# Editing a nanobody against a PF08974 domain protein from Filifactor alocis

## Sequences and site

Target, a Filifactor alocis PF08974 domain protein (possibly one domain of it): MGIIANYNYLSNKDLKELKTFYSEKNEAFKETEEVNSDVKISLDLDKMWDVLHFVLTGTSGSEPIKNNPLSEAILGVTFIEEVEEFLSYTEKVRIQDIVSALRHFDIETAMETFSMKECQIANLYPDIWNDKEETDEIKEELTDYFYKLKDFYQKILEVNGNVTITIC

Starting nanobody: QVQLQESGGGLVQPGGSLRLSCAASGFTLSDAANRWYRQAPGEEREFVAFIKRNGDSTNYADSVKGRFTISRDNGKNTLYLQMNSLKPEDTAVYFCVARRNPLGESWGQGTQVTVSS

In silico complex, binder last:
Amino acid sequence: MGIIANYNYLSNKDLKELKTFYSEKNEAFKETEEVNSDVKISLDLDKMWDVLHFVLTGTSGSEPIKNNPLSEAILGVTFIEEVEEFLSYTEKVRIQDIVSALRHFDIETAMETFSMKECQIANLYPDIWNDKEETDEIKEELTDYFYKLKDFYQKILEVNGNVTITIC
Amino acid sequence: QVQLQESGGGLVQPGGSLRLSCAASGFTLSDAANRWYRQAPGEEREFVAFIKRNGDSTNYADSVKGRFTISRDNGKNTLYLQMNSLKPEDTAVYFCVARRNPLGESWGQGTQVTVSS
Repeated sequence: MGIIANYNYLSNKDLKELKTFYSEKNEAFKETEEVNSDVKISLDLDKMWDVLHFVLTGTSGSEPIKNNPLSEAILGVTFIEEVEEFLSYTEKVRIQDIVSALRHFDIETAMETFSMKECQIANLYPDIWNDKEETDEIKEELTDYFYKLKDFYQKILEVNGNVTITIC
Repeated sequence: QVQLQESGGGLVQPGGSLRLSCAASGFTLSDAANRWYRQAPGEEREFVAFIKRNGDSTNYADSVKGRFTISRDNGKNTLYLQMNSLKPEDTAVYFCVARRNPLGESWGQGTQVTVSS
């Protein structure tokens, strides 16, 4: 089974409830509650979140980079560790910084230097880096996901929203 | 290379105490949430204790609450489990676990704790 990253709009009300629910319960086996909102802004990065983090920051998503808006775009700012599944959120005050960082990132130039060998050396998830025949398709997919990521955060900014991220 | 190494297990009488240690190498424990799990023969793994990565919150399974204490020494990069008032049902292999991110957890090899007369 794959480890898939999902990004969702998070209202101020739901953010407040999320913080309250998990801060008052310290059990490691809490089930992750799904956020349900009338505003439907979402993104599914499928399994490509680790390699996209690597393309954006130079390191695997296994190593979140504190105070780095490109790392935060993939992994979020605040981690809810009380659950075993990955759950994070980003408050609206940080979204403009993330949008700005994504706007300044040149995915086309990054894809010119993209290397399957570097991904293999970095042990990126998923383990697909030995199949050199797939390089051009992977680069096209990464470019498409990058633009979807950029569009997602832009839409969040436009509605002054927060973001929740699940990777499971 | 990331490694977790447990130590401190052994044979102890009911009512006794043990302190388990889990030394981490290749990464910093305070960059991850840390947990203790245990597994008795033929049983599923059971949550025991949790400490948040910044250290400000802990939690315990009901079966050990009040008897076990999880702690971490960041200077030694070592996680601890102080086990007091041990009972025969605490007999298990104890594993330390560090979860840095979504790419999975790092597990130690386990240390045996046996509580018997």

The target site combines helix residues Trp49 and Leu75 with strand residues Phe79, Phe86 and Ile167. Its loops contribute Ile3, Lys25 to Glu27, Phe29, Gly61 to Pro64, Lys66, Glu81, Glu82 and Tyr125.

All structures and changes in binding described here are computed, not measured. Residues are numbered sequentially along each chain, without an antibody numbering scheme. Every trial edits the nanobody and is compared with the current lead, initially the starting sequence, which the model cannot place reliably on the target.

## CDR3 and the neighbouring loops

Trial 1 makes R99W in CDR3, replacing an arginine that has no assignable contacts. The edit is predicted to be neutral and is not kept. The pose remains uncertain, so a large aromatic group here is apparently not enough to anchor the nanobody.

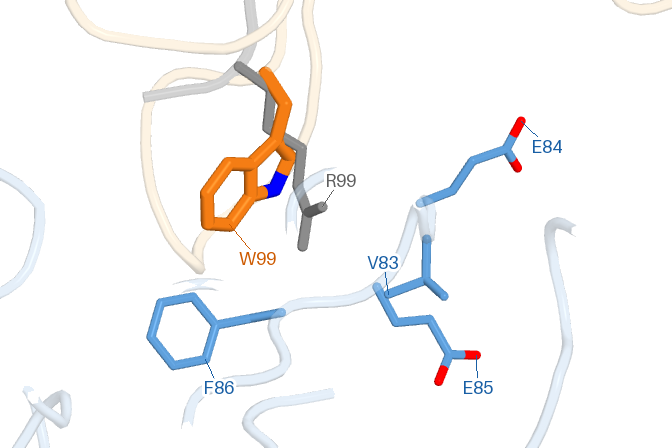
R99W near target Val83, Glu84, Glu85 and Phe86, with the old side chain gray, the new one orange and target residues blue. These views use one predicted model apiece and draw its polar contacts as dashes; only those that persist from model to model count as bonds in the text.

Trial 2, S57N+N59D+P102V, changes two polar CDR2 residues and a CDR3 proline, none with known partners. Predicted binding is about the same, and the lead stands. Neither the added negative charge nor the freer backbone comes with a defined pose.

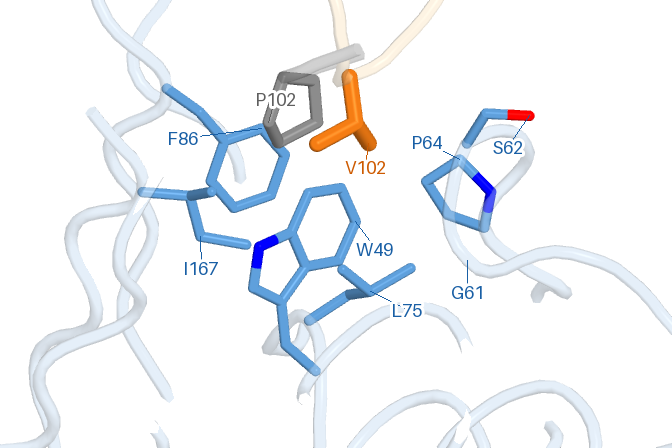
P102V with target Trp49, Pro64, Leu75, Phe86 and Ile167.

In trial 3, A33Y+F50H enlarges a CDR1 alanine and makes a CDR2 aromatic residue more polar, again with no established contacts. The variant is predicted to bind worse. It has no dependable placement, and the two effects cannot be separated.

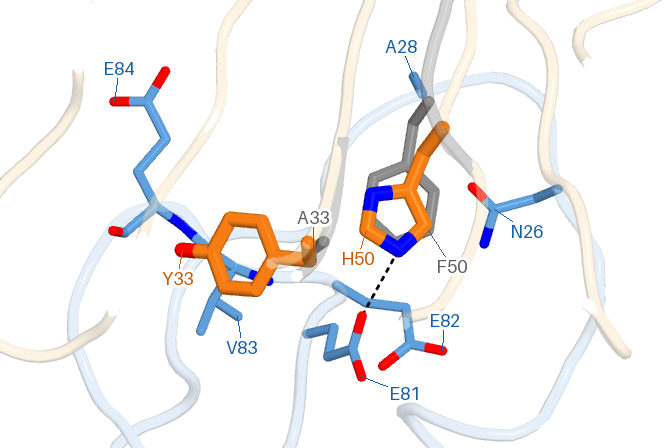
A33Y+F50H near target Asn26, Ala28, Glu81 and Glu82.

Trial 4 returns to the nanobody's Arg99 with R99L. This edit is also predicted to be neutral, and the pose stays unresolved. With either leucine or tryptophan, trading this charge for a hydrophobic group makes little difference to the starting design.

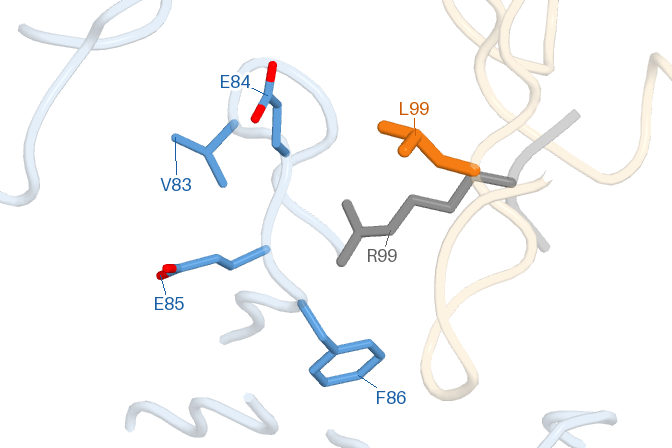
R99L beside target residues Val83 to Phe86.

Trial 5, R35H+T58N+N101V, alters one residue in each CDR, all without defined partners. The combination is predicted to be deleterious. It removes an arginine and puts a branched side chain in CDR3, but no reliable structure shows which change matters.

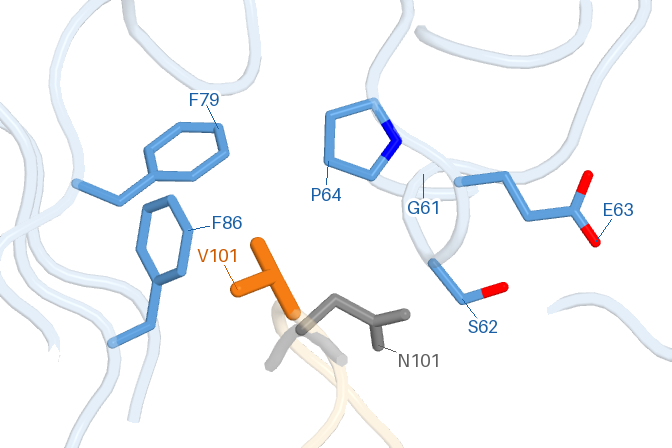
N101V with target Gly61 to Pro64, Phe79 and Phe86.

## CDR2 and adjoining positions

Trial 6 applies F50V+N59Y+R99I to the starting sequence, shrinking one CDR2 side chain, enlarging another and removing a CDR3 charge. Worse binding is predicted. Contacts can be assigned neither before nor after the edits.

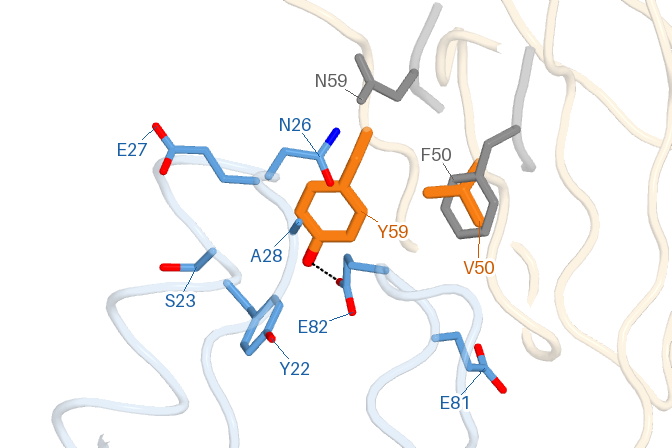
F50V+N59Y near target Tyr22, Asn26, Glu27, Glu81 and Glu82.

Trial 7 makes F50V alone, exchanging the phenyl ring for a short branched group. It too is predicted to bind worse. Although the pose is still uncertain, this isolates a cost of valine at position 50, which could account for the previous result.

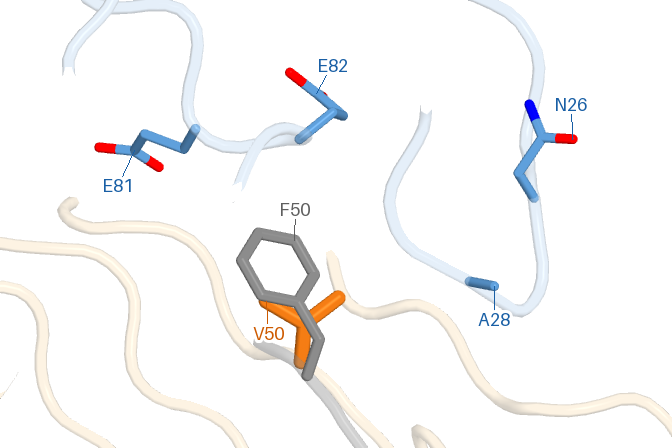
F50V with target Asn26, Ala28, Glu81 and Glu82.

Trial 8, A33G+R99P, loosens the CDR1 backbone and constrains that of CDR3, at positions whose partners are unknown. The pair is predicted to be deleterious. Altered loop shapes are a possible cause, but there is no trustworthy pose to check.

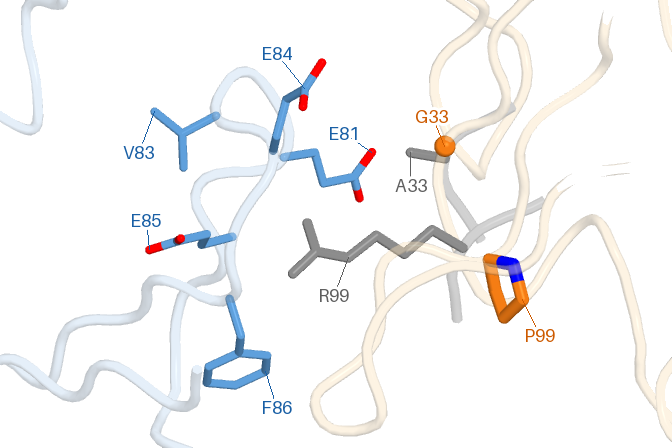
A33G+R99P near target Glu81 and Val83 to Phe86.

Trial 9, K52Y+N59T, replaces a lysine and an asparagine in CDR2, neither with assigned contacts. The variant is predicted to bind worse and remains unplaced. Losing a positive charge may be unfavorable against this acidic site. The starting sequence is still the current lead.

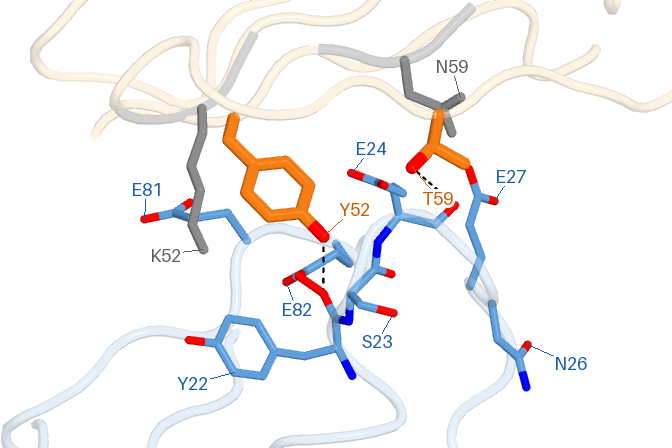
K52Y+N59T near target Glu24, Asn26, Glu27, Glu81 and Glu82.

## The middle of CDR3 and the CDR2 face

Trial 10, N101G, removes the side chain of a CDR3 asparagine with no defined contacts. This variant is predicted to bind far better and becomes the current lead. The nanobody now has a well-defined pose, in which Gly101 forms a backbone-to-backbone hydrogen bond with target Ser62. Glycine probably allows a close approach, or a backbone turn, that is harder for asparagine or valine.

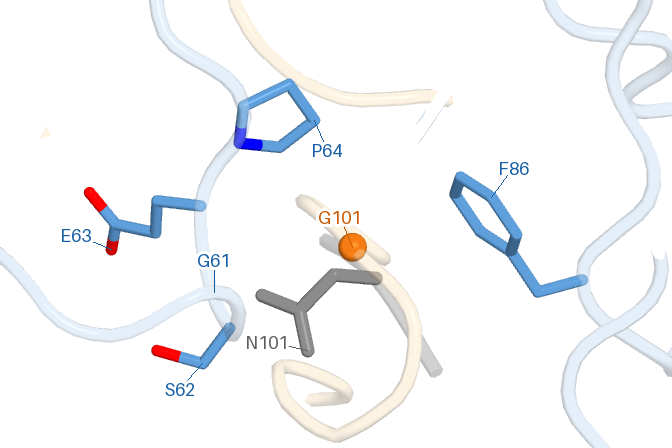
N101G with target Gly61, Ser62, Glu63, Pro64 and Phe86.

Trial 11, F50Y, adds a hydroxyl to a CDR2 ring that lies against target Glu81 and Glu82. The edit is predicted to be deleterious. Tyr50 retains only the Glu82 contact, suggesting that the hydroxyl disturbs the ring's fit. Together with the valine result, this points to a preference for phenylalanine.

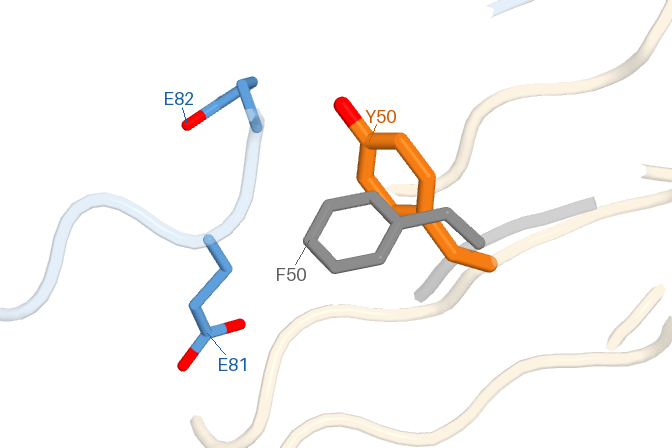
F50Y beside target Glu81 and Glu82.

Trial 12 is T58H+L103F. The nanobody's Thr58 has no persistent partner, while its Leu103 packs against target Trp49, Ser62 and Tyr125. The pair is predicted to bind worse. His58 makes no lasting contact, and Phe103 keeps Trp49 and Tyr125 but exchanges Ser62 for Ile3. Elsewhere, nanobody Phe47 reaches target Phe29, and nanobody Pro102 leaves Ser62. The larger ring may displace CDR3, although a cost from His58 cannot be excluded.

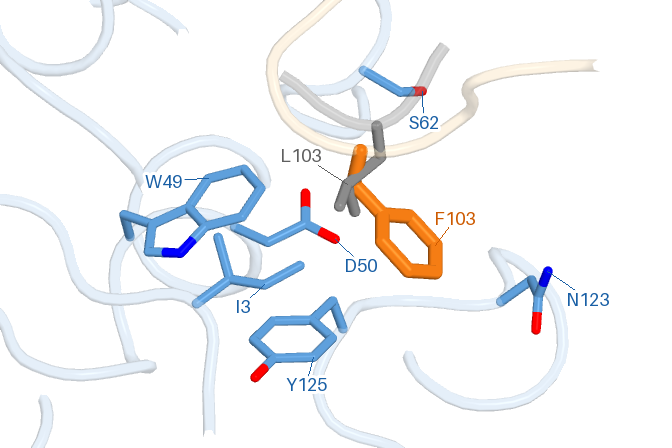
L103F with target Ile3, Trp49, Ser62 and Tyr125.

## Charged positions in CDR1 and CDR3

Trial 13, D31F+R100S, replaces two charged residues. Asp31 in CDR1 forms a salt bridge with target Lys66, and Arg100 in CDR3 both packs and pairs with target Glu63. Far worse binding is predicted, and the pose becomes unreliable. Removing both ion pairs probably frees the nanobody from this target loop, though their individual shares are unknown.

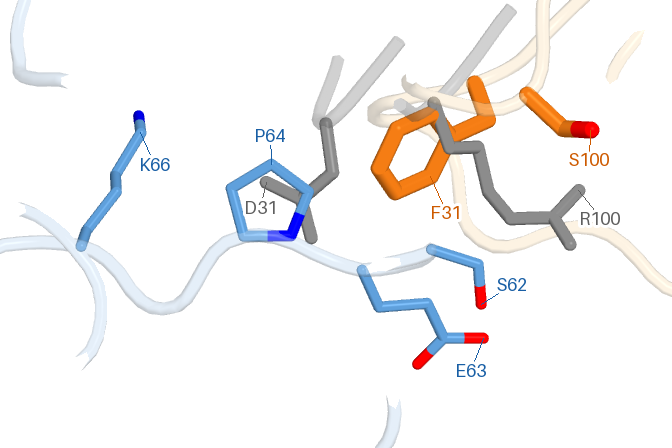
D31F+R100S near target Ser62, Glu63, Pro64 and Lys66.

Trial 14 makes S30N+N54G+R99Q. The nanobody's Ser30 and Asn54 have no stable contacts. Its Arg99 hydrogen-bonds to the backbone of target Val83, Glu84 and Glu85 and rests against Glu85 and Phe86. The variant is predicted to bind better, and all three edits enter the current lead.

Asn30 and Gly54 also lack stable contacts, and Gln99 only grazes target Glu81. Nanobody Lys52 gains a hydrogen bond to the backbone of target Phe79, and Leu103 reaches target Ile3. Nanobody Arg53 loses a backbone hydrogen bond to target Glu81, and Pro102 loses contact with target Ser62. The loops may settle more favorably, but the contacts do not clearly explain the gain, and no single edit can be credited.

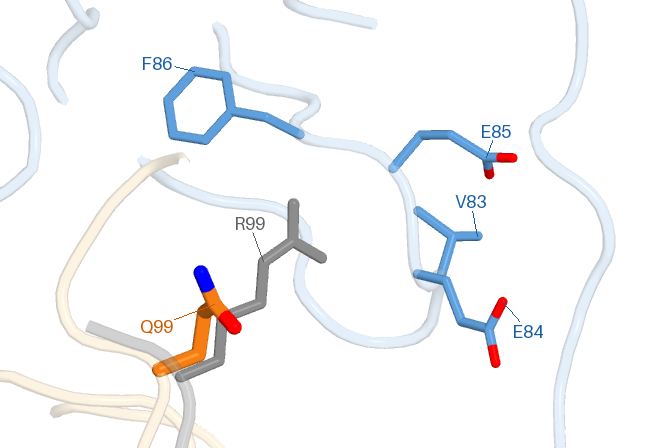
R99Q with target Val83, Glu84, Glu85 and Phe86.

Trial 15 is L29I+R100E+G101N. Leu29 in CDR1 has no regular partner, Arg100 packs and pairs with target Glu63, and Gly101 bonds to the backbone of target Ser62. The combination is predicted to be strongly deleterious. Ile29 and Glu100 hold no steady contacts, and Asn101 merely brushes target Ser62, Glu63 and Pro64.

The pose shifts, so that nanobody Arg35, Tyr37 and Pro102 gain contacts with target Val83, Glu84 and Pro64, respectively. The Asp31 salt bridge is lost, as are the contacts of nanobody Lys52 and Arg53 with target Phe79. Charge repulsion at position 100 and the restored side chain at 101 are both plausible causes.

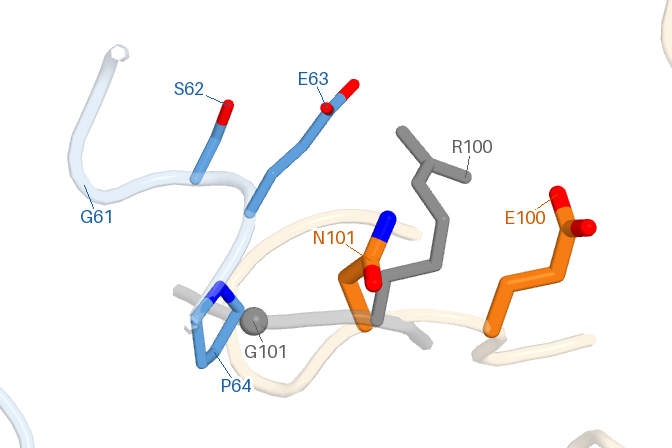
R100E+G101N beside target residues Gly61 to Pro64.

## The CDR3 tip and its supporting loops

Trial 16, P102F, replaces a CDR3 proline that sits against target Trp49, Leu75, Phe86 and Ile167. The variant is predicted to bind far worse and can no longer be placed reliably. Phenylalanine is probably too large for this hydrophobic pocket, and it lacks proline's backbone constraint. The smaller valine was part of a neutral combination in trial 2, but that comparison began without a defined pose.

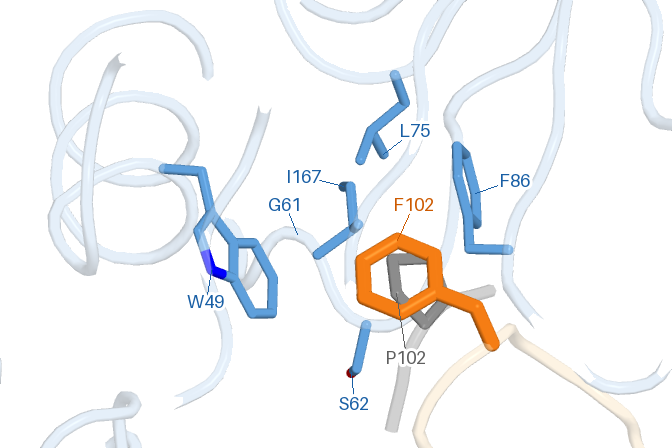
P102F with target Trp49, Leu75, Phe86 and Ile167.

Trial 17 makes R35N+K52N+N59R. The nanobody's Arg35 hydrogen-bonds to the backbone of target Glu81, and its Asn59 lies against target Lys25. Its Lys52 bonds to the backbone of target Phe79 and forms a salt bridge with Glu82. Predicted binding is far worse, with no dependable pose. The asparagines are uncharged and probably too short to maintain these bonds, while Arg59 may be repelled by Lys25.

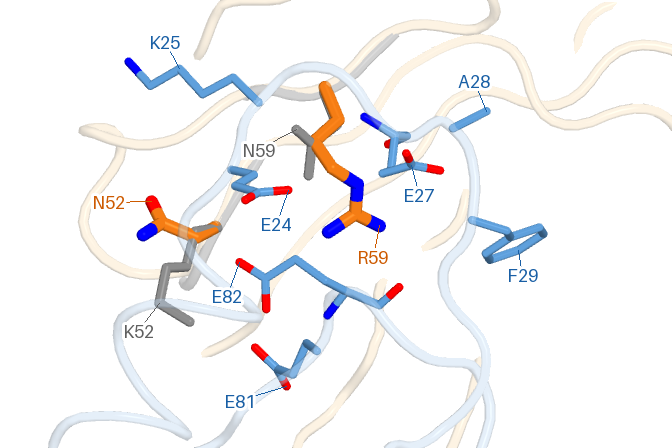
K52N+N59R, overlaid on the earlier design's pose, near target Lys25, Glu27, Glu81 and Glu82.

Trial 18, L29I+G104N, changes the CDR1 leucine that has no regular partner and a CDR3 glycine that only skims target Ser62. The pair is predicted to be beneficial and is kept. Ile29 still has no steady contact, whereas Asn104 packs against Ser62 and hydrogen-bonds to its backbone. Nanobody Gly101 gives up its own bond to Ser62, and Arg100 no longer packs on target Glu63. The new amide may hold this target loop more effectively, although Ile29 could contribute by shaping CDR1.

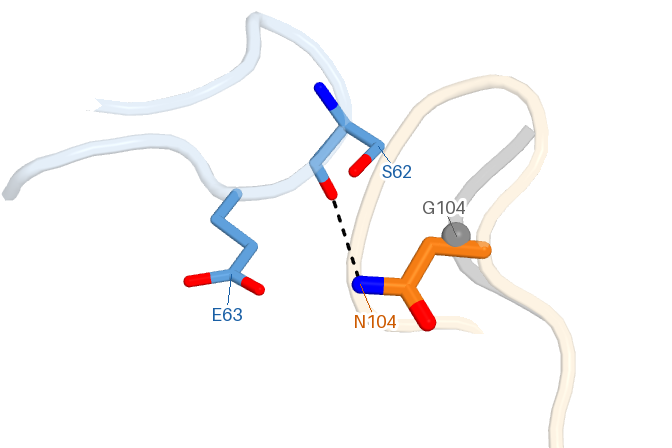
G104N beside target Ser62 and Glu63.

## The complete interface

The best design carries L29I+S30N+N54G+R99Q+N101G+G104N. It is predicted to bind far better than the start, and its interface is modelled with confidence.

Final nanobody: QVQLQESGGGLVQPGGSLRLSCAASGFTINDAANRWYRQAPGEEREFVAFIKRGGDSTNYADSVKGRFTISRDNGKNTLYLQMNSLKPEDTAVYFCVAQRGPLNESWGQGTQVTVSS

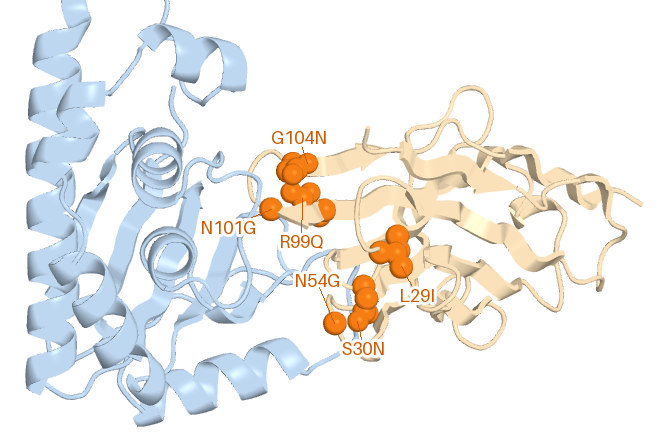
The whole final complex, with the target pale blue, the nanobody pale orange and side chains that differ from the start as orange spheres.

The predictions favor a compact hydrophobic CDR3 tip. Nanobody Pro102 sits against target Trp49, Ser62, Leu75, Phe86 and Ile167, and Leu103 covers target Ile3, Trp49 and Tyr125. Glycine is favored at position 101, probably for its size or flexibility, since the best design does without its hydrogen bond. At position 104, a small polar side chain such as asparagine can engage the backbone of target Ser62.

Around target Phe79, Glu81 and Glu82, the predictions favor long basic side chains. Nanobody Lys52 pairs with Glu82, Arg53 pairs with Glu81 and packs on Phe79, and Arg35 bonds to the Glu81 backbone. Nanobody Ala33 and Phe50 supply nonpolar packing against the same loop. At the edges, an acidic residue at position 31 complements target Lys66, and the neutral Asn59 rests against target Lys25.

Single edits argue against phenylalanine at position 102 and valine or tyrosine at 50. Combined edits suggest avoiding phenylalanine at 103, a side chain at 101, and removal of the charges at 31, 35, 52 and 100, although Arg100 is not among the final design's main contacts.